# A nanobody against a pentatricopeptide repeat protein

The nanobody covered two helical stretches and their adjoining loops on a pentatricopeptide repeat-containing protein from Pentapetalae, a surface of mixed nonpolar and charged side chains. All complexes described here were modelled, and the binding outcomes are predictions drawn from them, not measurements.

Target sequence: MVMKGLVPSVVTYNLLINGWCKNGDVDKAVTCLSRIVGEAREPNVITYTMLIGGLCNAGRIDDALMIWNNMAKIGCAPNRITFNTLVTGLCKCGRTAEAVVYLREMEEKGMKPEIPVYSAVMCALISKLNLPNAT

Starting nanobody: QVQLQESGGGLVQAGGSLRLSCAASGRTFSNYRMGWFRQAPGTEREFVAAILWSNGNTYYADSVKGRFTISIDKAKNTVYLQMNSLKPEDTAVYYCAANRLNSRYALYDYWGQGTQVTVSS

Backbone model:
């Protein structure tokens, strides 16, 4: 419970969001987001990256993409961690073709993907090749 | 269906003042956060100010704090941005945006077309 005279900062809400996302309680993390904006404060790239990660881990990838698209609209540029989080999430959900698109966007923006991100995409692509159409 | 239309942009000399208006229509805004954003050519869009429709609570970017005032006229369904002590770096297209507080993920889902503000030195 937060008393009106003791409203937490965006940094404090980000710590709570991280905790909820790590516990798999994405809906509680969304409640924290709603409190940030309901107190007329602006979430930052850290806020959105953690939510994208939590949503991906919960299998709610379309919701993560909705947040991603809103970041573009408000000029909250994704950073390397944001891209890594989305690409990895897409691979985990079997949406590997989309992951490749975002990986290339990351490279076009001058952000060299880290080896674990490349590995996740390559492993996902290889998995699809090892499941050929049986006819 | 929410519609936002900005007006009041124009050319003004440094040190001058300008008031932007954002006419909002299409529903009741009592549970909305209204915001102003701006984008100069070749830059990322940036947050300027926000106001909660219900209680009038406001938040400002550090770069405009003390110079800009966001306000609402509930009877006209209009959000204002009063811009004082304008500087050439305030030159940008200014966008009005709206966020329904109870929406999933609390995103700015509604945007105006923008109004140009040019501050000459």
């Amino acid at each position: 419970m937060v008393m009106k005279g003791l409203v937490p900062s965006v940094v404090t809400y980000n710590l709570l969001i991280n905790g909820w996302c790590k516990n798999g309680d994405v809906d509680k993390a969304v409640t924290c987001l709603s409190r940030i904006v309901g107190e007329a404060r602006e979430p930052n790239v850290i806020t959105y990256t953690m939510l994208i990660g939590g949503l991906c881990n919960a299998g709610r990838i379309d919701d993560a993409l909705m947040i991603w698209n809103n970041m573009a609209k408000i000029g909250c540029a994704p950073n390397r961690i944001t891209f890594n989080t989305l690409v990895t999430g897409l691979c985990k959900c079997g949406r590997t073709a989309e992951a490749v698109v975002y990986l290339r966007e990351m490279e076009e923006k001058g952000m060299k993907p880290e080896i674990p991100v490349y590995s996740a995409v390559m492993c996902a692509l290889i998995s699809k090749l090892n499941l050929p159409n049986a006819t | 269906q929410v519609q936002l239309q900005e007006s009041g942009g124009g050319l003004v000399q440094a040190g001058g003042s300008l008031r932007l208006s954002c006419a909002a229509s299409g529903r009741t805004f009592s549970n909305y956060r209204m915001g102003w954003f701006r984008q100069a050519p070749g830059t990322e869009r940036e947050f300027v100010a926000a106001i909660l429709w219900s209680n009038g609570n406001t938040y400002y970017a550090d770069s405009v704090k003390g110079r800009f005032t966001i306000s609402i006229d509930k009877a006209k369904n209009t959000v204002y941005l009063q811009m004082n002590s304008l500087k050439p770096e305030d030159t940008a297209v200014y966008y009005c945006a709206a966020n329904r507080l109870n929406s999933r993920y609390a995103l700015y889902d509604y945007w105006g077309q923008g109004t140009q503000v040019t501050v000459s030195s």

Numbering is sequential along each chain and follows no antibody scheme. Each variant was made from, and compared with, the best design so far, called the working design.

## The CDRs across the helices and loop

The first variant combined R to Y at position 33, in CDR1, with Y to W at position 105, in CDR3. What the pair did, basically, was sharply reduce predicted binding. Binder R33 had packed on target V37, hydrogen-bonded to the R41 backbone and formed a salt bridge with E42. Binder Y105 had lain against target V30, L55, D63 and I67, with hydrogen bonds to R60 and D63. The variant could not be placed reliably, and neither substitution could be blamed alone.

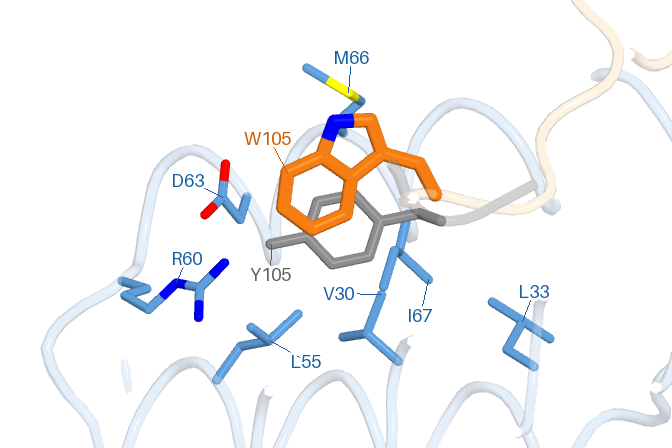
Y to W at position 105, with the old side chain gray, the new one orange and target residues including V30, D63 and I67 blue. Dashes in these pictures mark polar contacts in a single prediction; a bond that most other predictions lack is treated as absent in the text.

Within CDR3, R to I at position 104 together with A to G at position 106 disfavored modelled binding. Binder R104 had formed a salt bridge with target D63 while sitting near the like-charged R60; isoleucine met V30 instead. Glycine gave up alanine's contacts with target L33 and V37, although binder L52 gained one with target E39. Lost packing, lost charge pairing or a floppier loop could each have contributed.

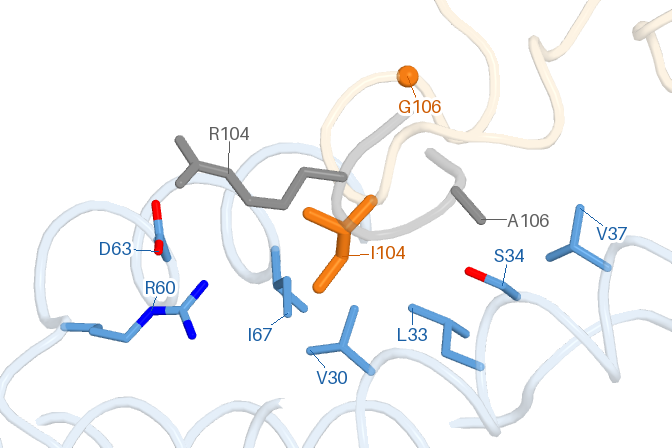
R to I at position 104 and A to G at position 106, near target V30, L33, V37 and D63.

Against the working design, L to G at position 52, in CDR2, was predicted to leave the nanobody a poorer binder. Leucine had rested on target G38 and A40, where the helix runs into a loop. Glycine kept no steady contact, suggesting that this spot needed a side chain to cover it.

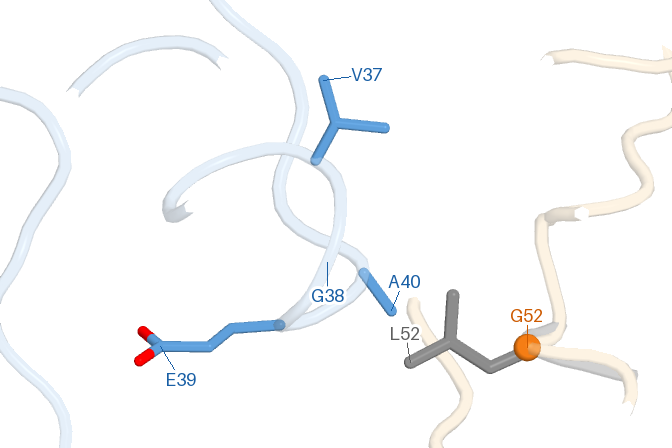
L to G at position 52, beside target V37, G38, E39 and A40.

## CDR3 on the helical face

What L to Y at position 107 did was weaken predicted binding greatly. Leucine had sat against target M66 and N70, whereas the tyrosine variant gave no dependable pose. The larger, rigid ring may not have fitted against the helix.

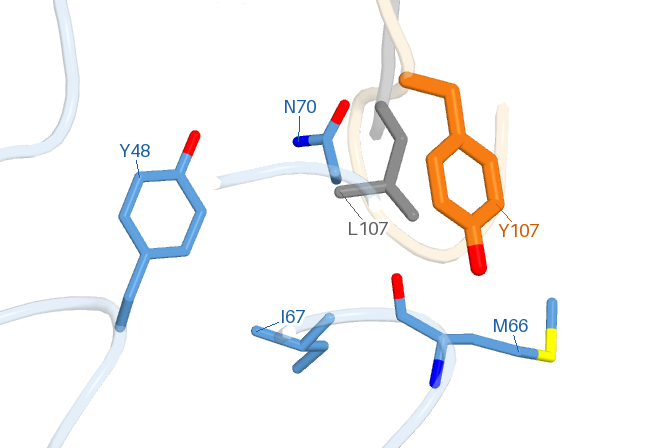
L to Y at position 107, with target Y48, M66, I67 and N70.

Y to E at position 105, in the same loop, strongly disfavored computed binding. No trustworthy complex emerged. Glutamate would have put a negative charge beside target D63 and nonpolar V30, L55 and I67, probably a poor exchange for the tyrosine ring.

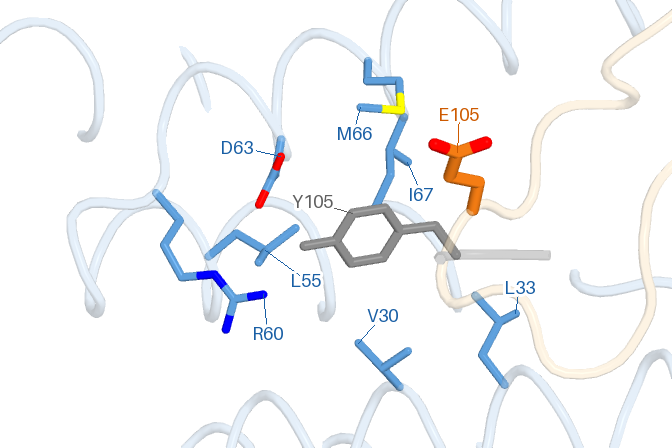
Y to E at position 105, laid onto the earlier design's pose near target V30, L55, D63 and I67.

Compared with the working design, A to P at position 106 was predicted to make a better binder. Proline kept alanine's contacts with target L33 and V37 and added S34. Binder L107 also reached target I67, while binder R104 lost its salt bridge to D63. The ring plausibly filled more space and stiffened CDR3, and it was carried forward.

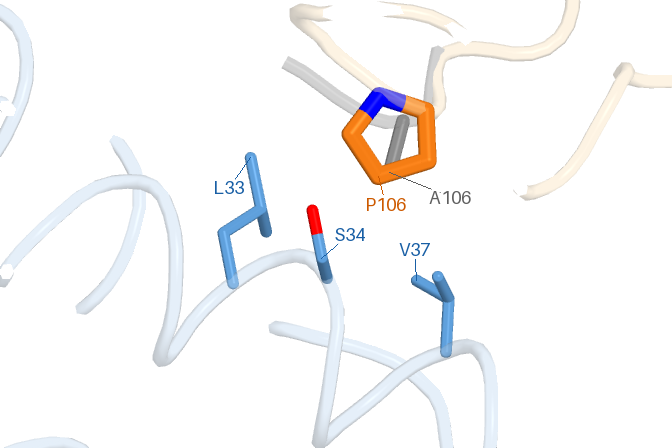
A to P at position 106, against target L33, S34 and V37.

## CDR2 at the end of a helix

What L to R at position 52 did, basically, was leave predicted binding about as it was. Leucine's packing on target G38 and A40 gave way to packing on G38 and a hydrogen bond to its backbone. Binder L101 also gained contact with G38. Either long side chain apparently served where glycine had not, and leucine stayed.

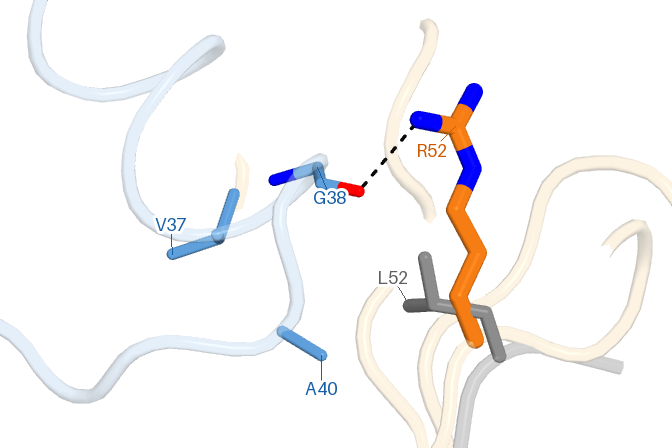
L to R at position 52, near target V37, G38 and A40.

## CDR3 and the rim of CDR2

Within CDR3, Y to L at position 105 favored modelled binding. Leucine retained tyrosine's packing on target V30, D63, I67 and, by this stage, M66, but lost L55 and the hydrogen bonds to R60 and D63. Binder R104 regained its salt bridge to D63, and binder L101 met target G38. The hydrogen bonds therefore seemed dispensable when a compact nonpolar group covered the patch. L105 joined the working design.

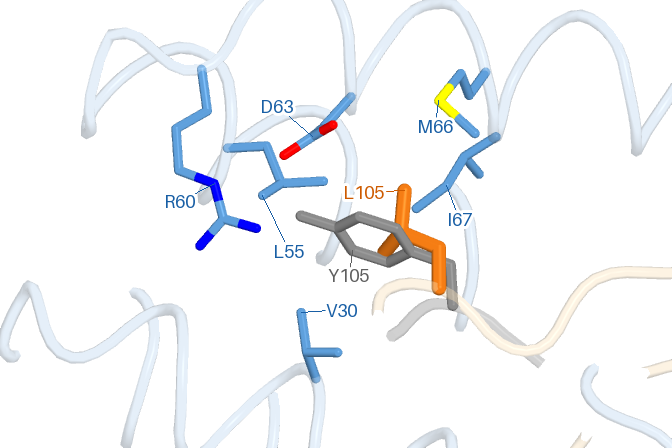
Y to L at position 105, among target V30, R60, D63, M66 and I67.

Against that design, T to Y at position 58, in CDR2, plus L to I at position 107 was predicted to give a poorer binder. Position 58 only grazed target A40 with either residue. Isoleucine at 107 held target M66 and N70 but lost I67. Its branching nearer the backbone may have spoiled the fit, though that substitution was not tested alone.

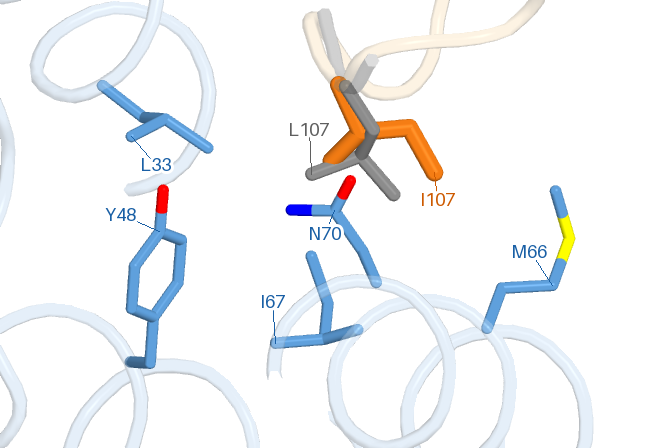
L to I at position 107, with target M66, I67 and N70.

The effect of N to E at position 99, in CDR3, was a large drop in predicted binding. Asparagine had only brushed target V37; glutamate packed against it, while binder L101 lost target G38. Holding a carboxylate against a nonpolar side chain probably cost more in lost hydration than the closer contact returned.

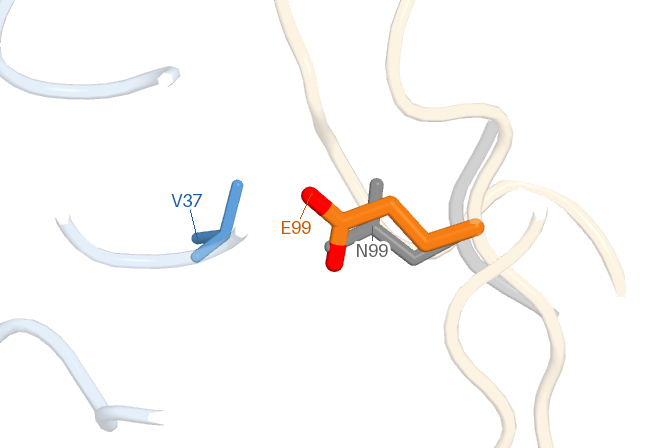
N to E at position 99, beside target V37.

N to I at position 57, in CDR2, combined with L to D at position 105 strongly disfavored computed binding. Binder N57 had scarcely reached target A40, whereas L105 had covered V30, D63, M66 and I67. The variant had no reliable placement. Harm from aspartate would agree with the earlier glutamate result at 105, but a contribution from position 57 could not be excluded.

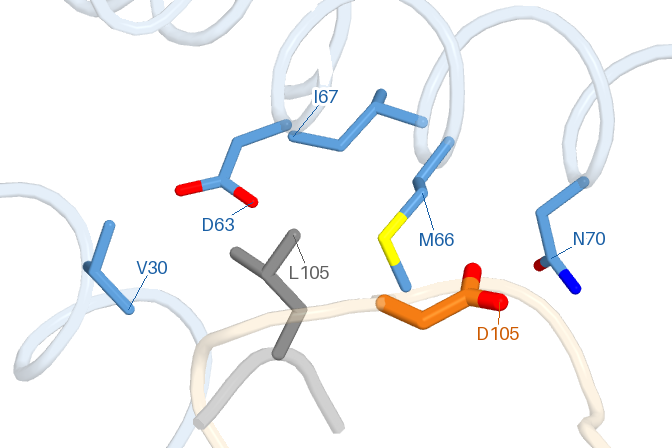
L to D at position 105, laid onto the earlier design's pose near target V30, D63, M66 and I67.

Relative to the working design, N to L at position 99 with R to D at position 100 was predicted to yield a better binder. Leucine settled on target V37, which asparagine had hardly touched, and binder R33 gained a hydrogen bond to the V37 backbone. Position 100 made no steady target contact before or after. A nonpolar partner for valine would explain the contrast with glutamate at 99, although the charge reversal at 100 may also have mattered. Both substitutions were carried forward.

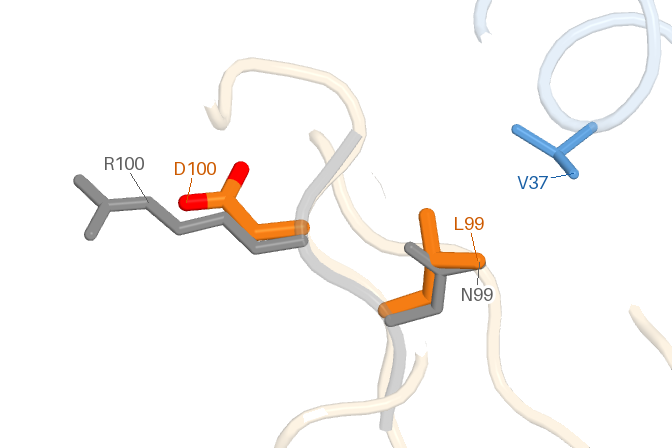
N to L at position 99 and R to D at position 100, with target V37.

## The target's loop and its neighboring helices

What Y to F at position 59, in CDR2, did was leave expected binding essentially unchanged. Both rings lay against target A40, R41 and E42, so the hydroxyl appeared to add little. The working design kept tyrosine.

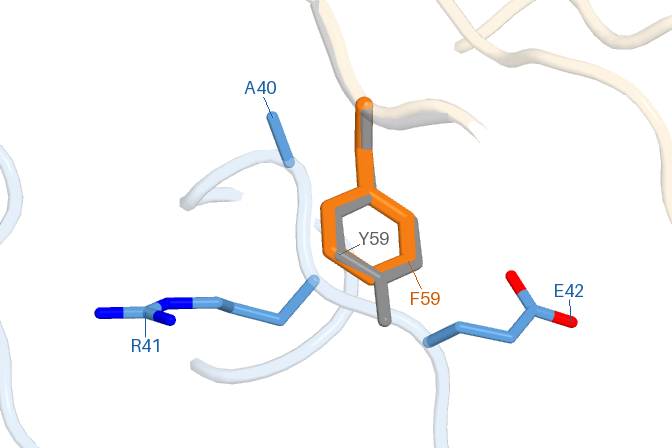
Y to F at position 59, against target A40, R41 and E42.

Within CDR3, Y to Q at position 108 heavily disfavored predicted binding. In the starting design, tyrosine had hydrogen-bonded to target E42 and touched I74, but in the working design it showed only a backbone hydrogen bond to N70. The glutamine variant found no convincing pose, a result that this backbone contact did not explain.

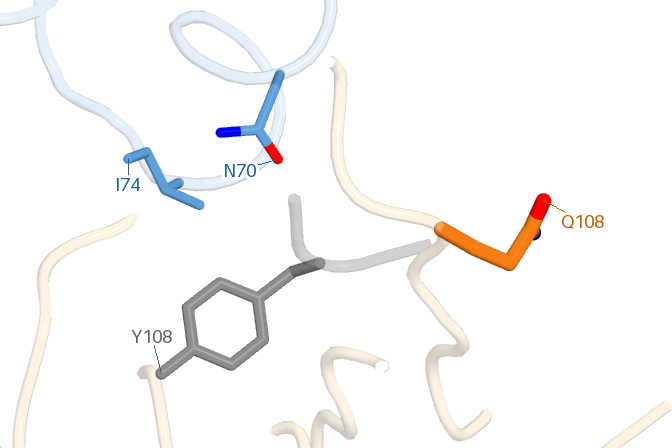
Y to Q at position 108, laid onto the earlier design's pose beside target N70 and I74.

Against the working design, R to Y at position 33 with L to Q at position 101 was predicted to leave a far poorer binder. Binder R33 had paired with target E42, touched V37 and hydrogen-bonded to the V37 and R41 backbones. L101, in CDR3, had covered target V37 and G38. No dependable complex was obtained. Both variants carrying Y33 fared badly, which pointed toward a need for arginine, but neither isolated it.

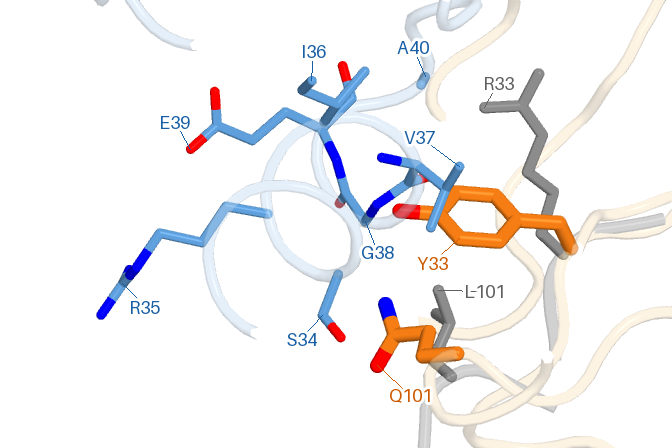
R to Y at position 33 and L to Q at position 101, laid onto the earlier design's pose along target S34 to A40.

Pairing Y to Q at position 59 with L to Q at position 107 reduced modelled binding. Where the ring had packed on target A40, R41 and E42, Q59 only skimmed A40 and R41. Binder Q107 kept target N70 but lost M66 and I67. Thinner packing at either site could have accounted for the decline.

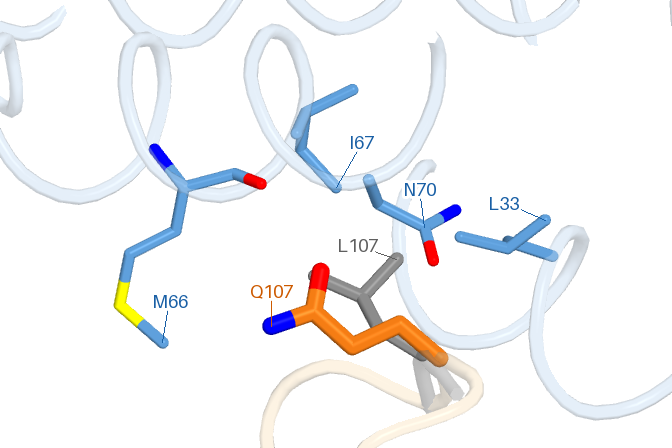
L to Q at position 107, with target L33, M66, I67 and N70.

## The whole interface

The best design carried N to L at position 99, R to D at position 100, Y to L at position 105 and A to P at position 106, all in CDR3. It was predicted to bind far better than the starting nanobody, and its interface was modelled with confidence.

Final nanobody: QVQLQESGGGLVQAGGSLRLSCAASGRTFSNYRMGWFRQAPGTEREFVAAILWSNGNTYYADSVKGRFTISIDKAKNTVYLQMNSLKPEDTAVYYCAALDLNSRLPLYDYWGQGTQVTVSS

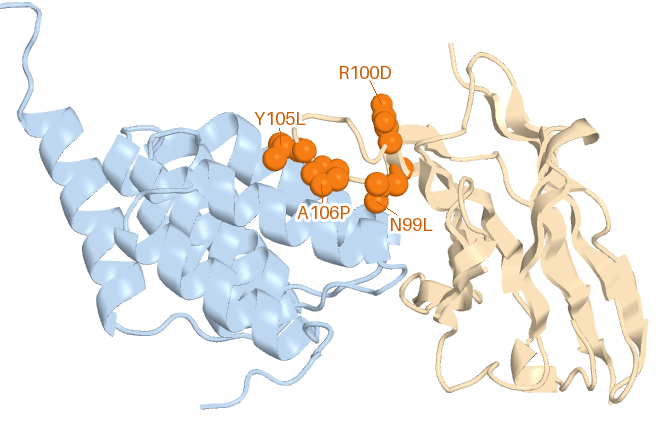
The final complex, with the target pale blue, the binder pale orange and the side chains that differ from the start as orange spheres.

The predictions favored compact nonpolar CDR3 side chains on the target's helices: leucine at 105 against V30 and M66, proline at 106 against L33 and S34, and leucine at 107 against M66, I67 and N70. Leucines at 99 and 101 covered target V37, though the gain with L99 was seen only alongside D100.

Around the target's loop, they favored keeping a long side chain at binder position 52, an aromatic ring at 59 and, less certainly, arginine at 33 opposite target E42. Tyrosine at 108 was also worth keeping. Binder R104 paired with target D63, and framework residues F37, R45, F47 and W111, never varied, between them contacted target E42, K73 and I74.

The predictions argued against acidic residues at 99 or 105, glycine at 52, tyrosine at 107 and glutamine at 108. Paired substitutions also cast doubt on tryptophan at 105, glycine at 106, isoleucine at 107 and glutamine at 59, 101 or 107.